Researcher: The target is a DUF1987 domain-containing protein from a Bacteroidota bacterium, with this sequence: MKPLFLKESEVLPAISLNPEIHFFEIKGKSIASDGNLFYNQVLHWLEEYCQNPNNQTTFNFRLEFFNIYSSKMLLSIIYKLNNLKAAGHDVIINWYYKFDDDDMLEAGEDYAFMVDVPFIFIRESNLEDEVFSAIVND

The starting design is a nanobody of 118 residues: QVQLVEYGGGSVQAGGYLRLSCVASGSTSGIRPMGWYRQAPGKERELVASISDERVTYYADSVKGRFTISRDNAKNTVYLQMNSLKPEDTAVYYCAALWVGDEEKIYWGQGTQVTVSS

Predicted complex (target, then binder):
């Protein structure tokens, strides 16, 4: 199956979905008020992927923040992954959050409660270290 | 451009150990996952193990419990510790890196031979 790559913009995240190398990632900001064409590409790709998936899928959500519209589209993606798990495939969601972003952690925990797919919560400490180092040296 | 160079291949008897390393150079800031593939004669290339920049790992079923992938982001290096080697592990092992930025590219090393004799 061909990979899906959608470039990051100021209002929509980067998408990298590549079954051959077992890499599935949504990364960046999702603040568009109308991202239908963008998210529909992801959902259609996932529908096709689920017809002949890898035996194991690890899907990475690495979002800095997202709005209410995006929260609904993310839930749709998570439901497709839940259906993949329900069909008997091994599925894991990695949910990334910055060390001090309690809202992002809580959002991931809310999604995890709504589905049977296991979530792994990954705290991103490297961005804090870079920011702290720059402040100290100036 | 990214260049990948593999080290650590060789010959060993069954039950033995080898450690592969792969050093990335060039525009390495865009590298996301890195991994190891292998190709035995007359077979298709297969993914053995991969590791993300946040050290999230995947292993093929045939190597789970025997192989361990790890990564040193400061050195842009990925390692494959291969324990309890079997003759069926005999293959050319290739390092791969997925570069993600304005576009997506996969870079390959030249490969290193691993031979496991019975």
């Amino acid at each position: 199956m061909k990979p899906l790559f959608l470039k990051e913009s100021e209002v929509l995240p980067a998408i990298s979905l590549n079954p051959e190398i077992h890499f599935f990632e949504i990364k960046g900001k999702s603040i568009a008020s109308d991202g239908n064409l963008f998210y529909n590409q992801v959902l259609h790709w996932l529908e096709e992927y689920c017809q002949n998936p890898n035996n194991q899928t690890t899907f990475n959500f690495r979002l800095e923040f997202f709005n209410i519209y995006s929260s609904k589209m993310l839930l749709s993606i998570i439901y497709k992954l839940n259906n993949l798990k329900a069909a008997g495939h091994d599925v894991i969601i990695n949910w990334y959050y910055k060390f001090d972003d309690d809202d992002m952690l809580e959002a991931g925990e809310d999604y995890a409660f709504m589905v049977d797919v296991p979530f792994i919560f990954i705290r991103e400490s490297n961005l804090e270290d870079e920011v702290f180092s720059a402040i100290v040296n100036d | 451009q990214v260049q990948l160079v593999e080290y650590g291949g060789g010959s060993v008897q069954a039950g033995g150990y080898l450690r592969l390393s792969c050093v990335a150079s060039g525009s390495t800031s865009g590298i996301r996952p890195m991994g190891w593939y292998r190709q035995a004669p007359g077979k298709e290339r297969e993914l053995v193990a991969s590791i993300s920049d946040e050290r999230v790992t995947y292993y093929a079923d045939s190597v789970k419990g025997r192989f361990t992938i790890s990564r040193d982001n400061a050195k842009n290096t990925v390692y494959l510790q291969m324990n309890s080697l079997k003759p069926e592990d005999t293959a050319v092992y290739y390092c791969a890196a997925l570069w993600v930025g304005d576009e997506e590219k996969i870079y390959w090393g030249q490969g290193t031979q691993v031979t496991v004799s019975s």

How does it sit on the target?

Modeller: Every structure and binding outcome here comes from computation rather than experiment. Numbering is sequential along each chain, not by an antibody scheme.

The binder's P33, Y37, L98 and I106 cover a hydrophobic patch formed by target I21 and F23, while its V100 and E104 lie against target F5. Three salt bridges join binder R32, D53 and D102 to target E25, R62 and K7, respectively, and binder E54 also pairs with R62.

Researcher: Changing the binder's E to Q at position 104 would impair recognition of the target. True?

Modeller: True, predicted recognition is impaired. In CDR3, E104 rests on target F5 and hydrogen-bonds to S16 and N18. Glutamine has a similar shape but no charge, so those bonds may need a carboxylate. That is an inference, as the variant cannot be placed reliably.

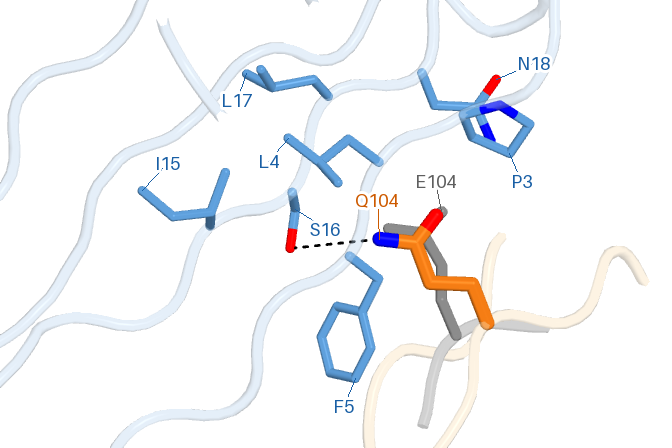
E to Q at position 104, with the old side chain gray, the new one orange, and target residues including F5, S16 and N18 blue. Each close-up shows one of several predicted models, with close polar atoms joined by dashes; the description keeps to bonds found in a majority of the models.

Researcher: Does R to K at position 32 strengthen or weaken the complex?

Modeller: It greatly weakens the modelled complex. R32 in CDR1 forms a salt bridge with target E25 and leans on K27. Lysine keeps the charge, yet no dependable pose emerges. Arginine's reach and broad, flat tip probably matter here.

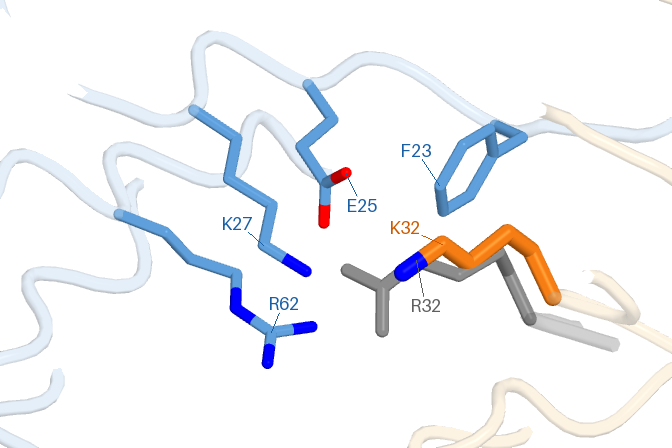
R to K at position 32, near target F23, E25, K27 and R62.

Researcher: Does E to Q at position 54, with L to F at position 98, make this a weaker binder?

Modeller: Yes, it is predicted to be weaker. In CDR2, Q54 still touches target R62 and Y96, but loses both the salt bridge to R62 and the charge repulsion with E124. In CDR3, F98 meets target I21 and F23 as leucine does. The binder shifts, and neither change can be blamed alone.

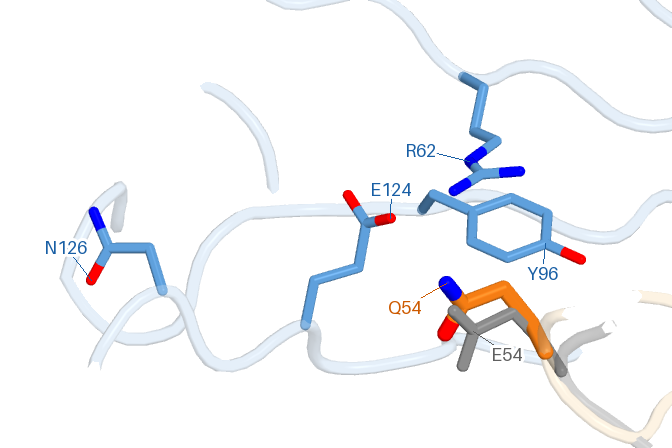
E to Q at position 54, near target R62, Y96 and E124.

Researcher: Y to F at position 58 would impair recognition. True?

Modeller: Not true; predicted recognition stays about steady. Either ring at this CDR2 position lies against target Q56, so the hydroxyl seems to add little. The starting design remains the best design so far.

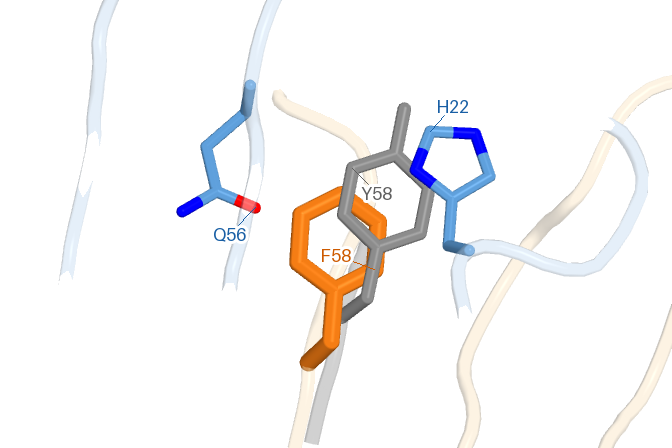
Y to F at position 58, beside target H22 and Q56.

Researcher: Does Y to W at position 58, with D to N at position 102, strengthen or weaken the complex?

Modeller: It weakens the predicted complex. Tryptophan puts a larger ring by target Q56, and asparagine removes the CDR3 charge that pairs with target K7. Either could be costly, and the variant's placement is too uncertain to say more.

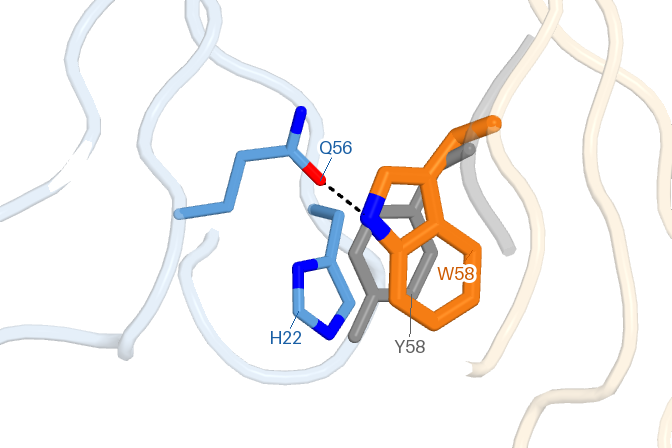
Y to W at position 58, beside target H22 and Q56.

Researcher: Is the binder weaker with P to I at position 33 and V to R at position 100?

Modeller: Yes, far weaker by prediction, with no trustworthy pose. P33 in CDR1 sits on target F23, and V100 in CDR3 on target F5. Losing proline may loosen its loop, while arginine brings a long, charged chain to a hydrophobic contact. Their effects cannot be separated.

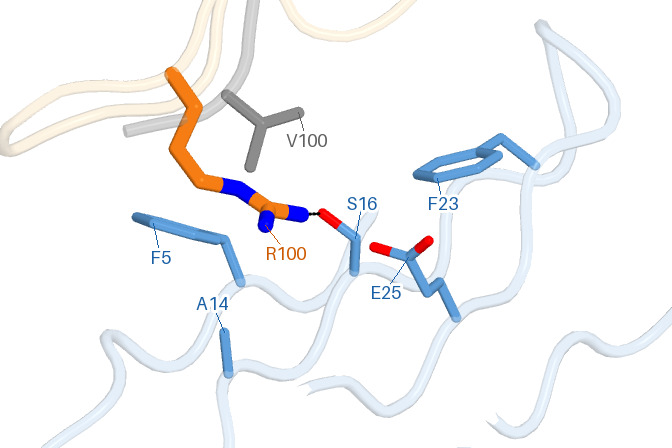
V to R at position 100, near target F5, S16, F23 and E25.

Researcher: L to F at position 98, with G to K at position 101, would impair recognition. True?

Modeller: True, recognition is expected to suffer. L98 fits against target I21 and F23, whereas G101 in CDR3 only grazes target F5. Both changes add bulk and might disturb the loop, but the new contacts cannot be read with confidence.

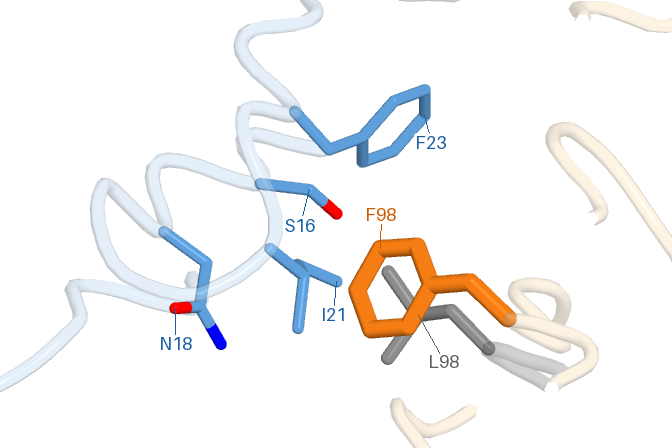
L to F at position 98, near target S16, N18, I21 and F23.

Researcher: Does G to S at position 101 strengthen or weaken the complex?

Modeller: It weakens the computed complex. Serine brushes target F5 just as glycine does, so the contacts do not explain the loss. Perhaps the loop needs glycine's backbone freedom.

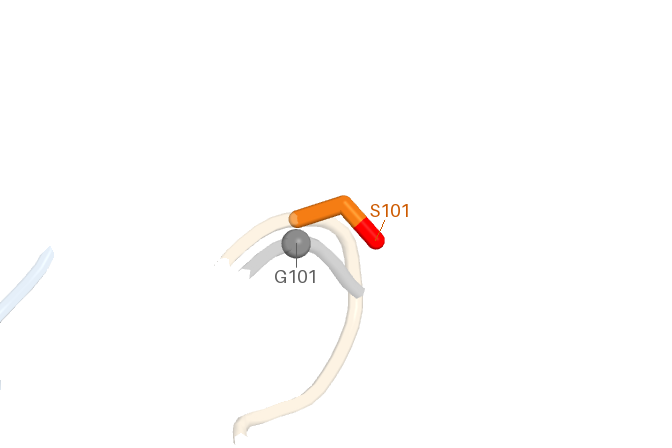
G to S at position 101, with no target residue close enough to draw.

Researcher: Does Y to T at position 58 make this a weaker binder?

Modeller: No, it is predicted to be much stronger, and becomes the best design so far. Tyrosine presses against target Q56, while threonine only skims the target's Q56 and T58. Binder D61 also comes near target D90, a like charge. These contacts hardly explain the gain, but removing the ring may let the surfaces settle together.

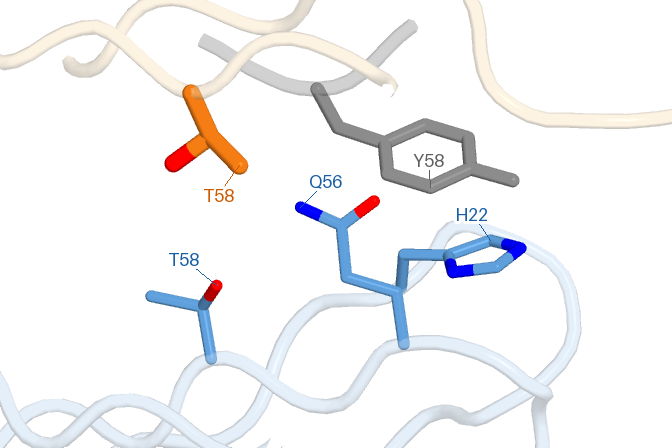
Y to T at position 58, near target H22, Q56 and T58.

Researcher: With that threonine carried forward, R to K at position 55 would impair recognition. True?

Modeller: Not true; modelled recognition is about the same. Neither side chain at this CDR2 position keeps a consistent contact with the target. Binder D61 gains a backbone hydrogen bond with target Q56 without evident benefit, and arginine stays.

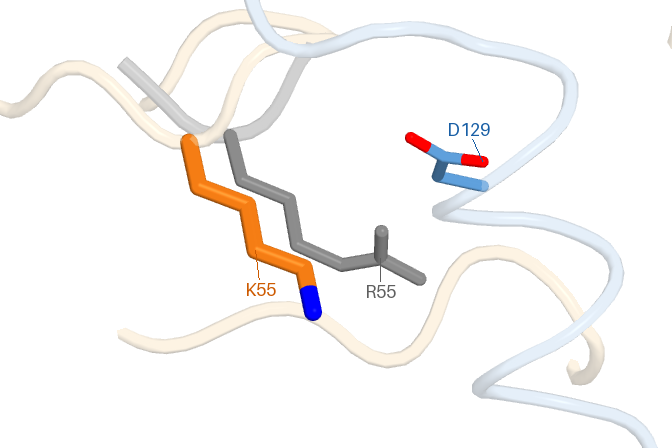
R to K at position 55, near target D129.

Researcher: Does I to M at position 106 strengthen or weaken the complex?

Modeller: It sharply weakens the predicted complex. I106 in CDR3 rests on target I21. Methionine reaches E20 as well, but the binder's framework W108 loses its own contact with I21. In this design, the flexible chain may support that cluster less well than branched isoleucine.

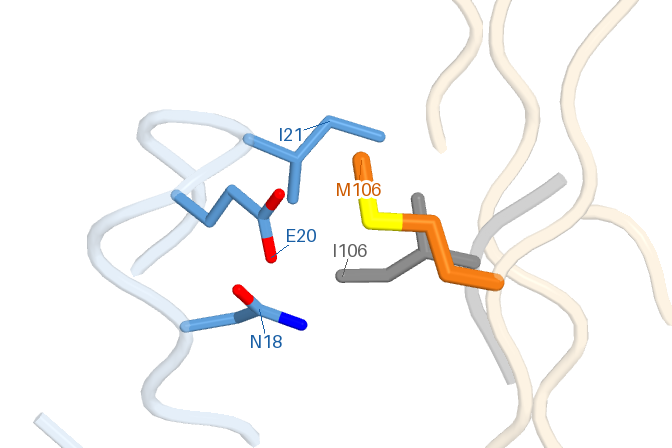
I to M at position 106, near target N18, E20 and I21.

Researcher: Does L to M at position 98 make the binder weaker?

Modeller: Yes, predicted binding is far weaker, and no reliable pose remains. Methionine is still hydrophobic, which suggests that leucine's branched shape matters for fitting against target I21 and F23.

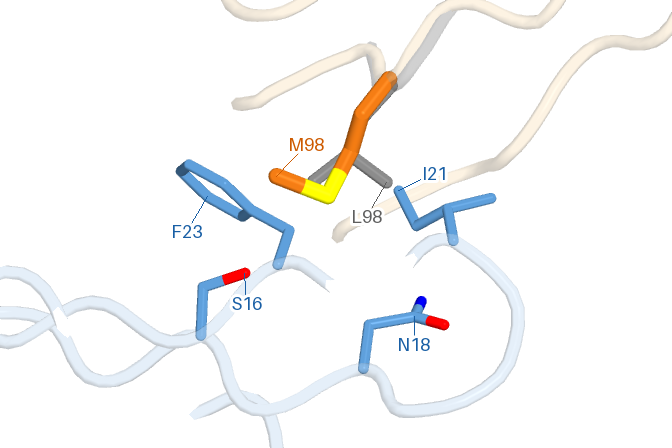
L to M at position 98, laid onto the earlier design's pose, near target I21 and F23.

Researcher: D to Y at position 102 would impair recognition. True?

Modeller: True, computed recognition is badly impaired. Aspartate's salt bridge with target K7 gives way to glancing contacts with F5 and K7, and the binder moves. A negative charge seems valuable here, consistent with the earlier variant containing N102.

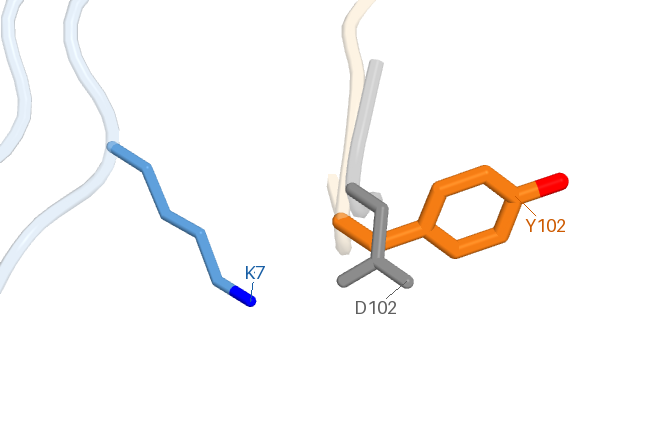
D to Y at position 102, beside target K7.

Researcher: Does P to V at position 33, with T to Y at position 58, strengthen or weaken the complex?

Modeller: It weakens the modelled complex greatly. Valine keeps proline's contact with target F23, while the restored tyrosine now lies on target H22. The pose shifts, binder Y37 loses its hydrogen bond to the backbone of target I21, and binder V56 leaves target I122. Tyrosine's earlier showing makes it a likely contributor, but valine's share is unknown.

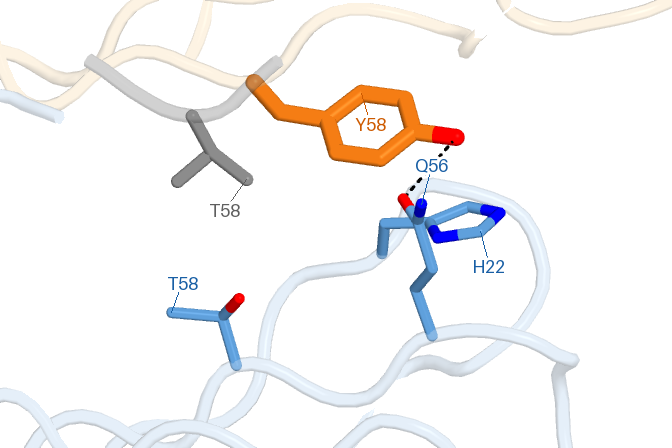
T to Y at position 58, near target H22, Q56 and T58.

Researcher: Is the binder weaker with E to L at position 54 and I to M at position 106?

Modeller: No, it is predicted to be stronger, and both changes are carried forward. E54 pairs with target R62 but sits near the negative E124. Leucine trades that mixed arrangement for packing against target R62, Y96, D129 and V131. M106 again touches target E20 and I21, and binder R32 no longer has its charge close to target K27. Since M106 alone does badly, leucine appears to supply the gain.

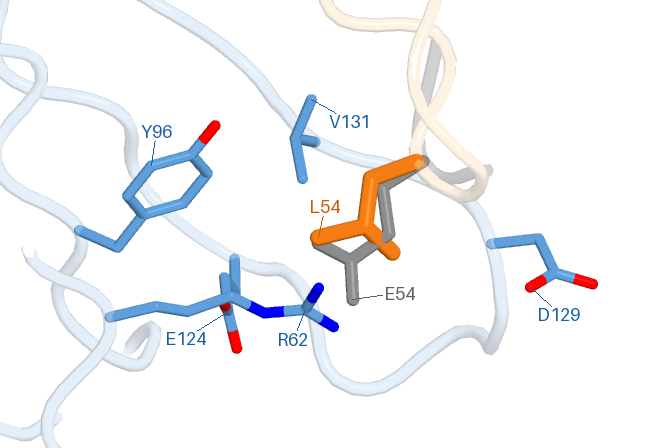
E to L at position 54, near target R62, Y96, E124, D129 and V131.

Researcher: T to Q at position 58 would impair recognition. True?

Modeller: Not true; predicted recognition improves, and the change is kept. The binder's threonine scarcely reaches target T58, whereas glutamine hydrogen-bonds to it and to the backbone of target H22. It seems to offer polar reach without a ring's bulk. Elsewhere, binder D102 adds packing against target K7, and binder M106 leaves target E20.

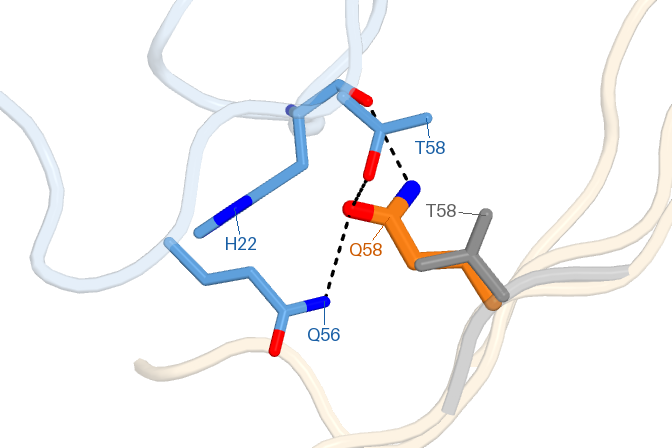
T to Q at position 58, near target H22, Q56 and T58.

Researcher: Which design is best overall?

Modeller: The one carrying L54, Q58 and M106, which has a confidently modelled interface and is predicted to bind far better than the start: QVQLVEYGGGSVQAGGYLRLSCVASGSTSGIRPMGWYRQAPGKERELVASISDLRVTQYADSVKGRFTISRDNAKNTVYLQMNSLKPEDTAVYYCAALWVGDEEKMYWGQGTQVTVSS

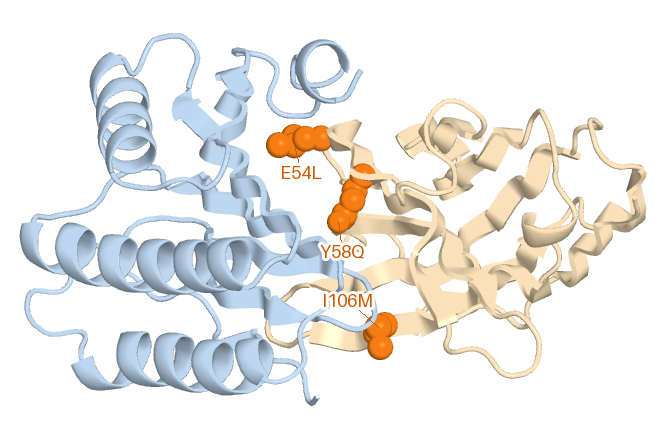
The final complex, with the target pale blue, the binder pale orange and the side chains that differ from the start as orange spheres.

Researcher: What does this target want from a binder?

Modeller: The predictions favor closely fitted hydrophobic cover for target I21, F23 and F5, supplied by binder P33, Y37, L98, V100, M106 and W108, though methionine at 106 shows no benefit of its own. Around that core, they favor binder R32, D53 and D102 opposite target E25, R62 and K7, and binder E104 bonding to target S16. In CDR2, they prefer nonpolar leucine at 54 and a slender hydrogen-bonding chain, glutamine, at 58.

They argue against an aromatic ring at binder position 58, a side chain at 101, or losing the negative charge at 102 or 104. Even mild-looking changes, such as lysine at 32 or methionine at 98, carry a large predicted cost.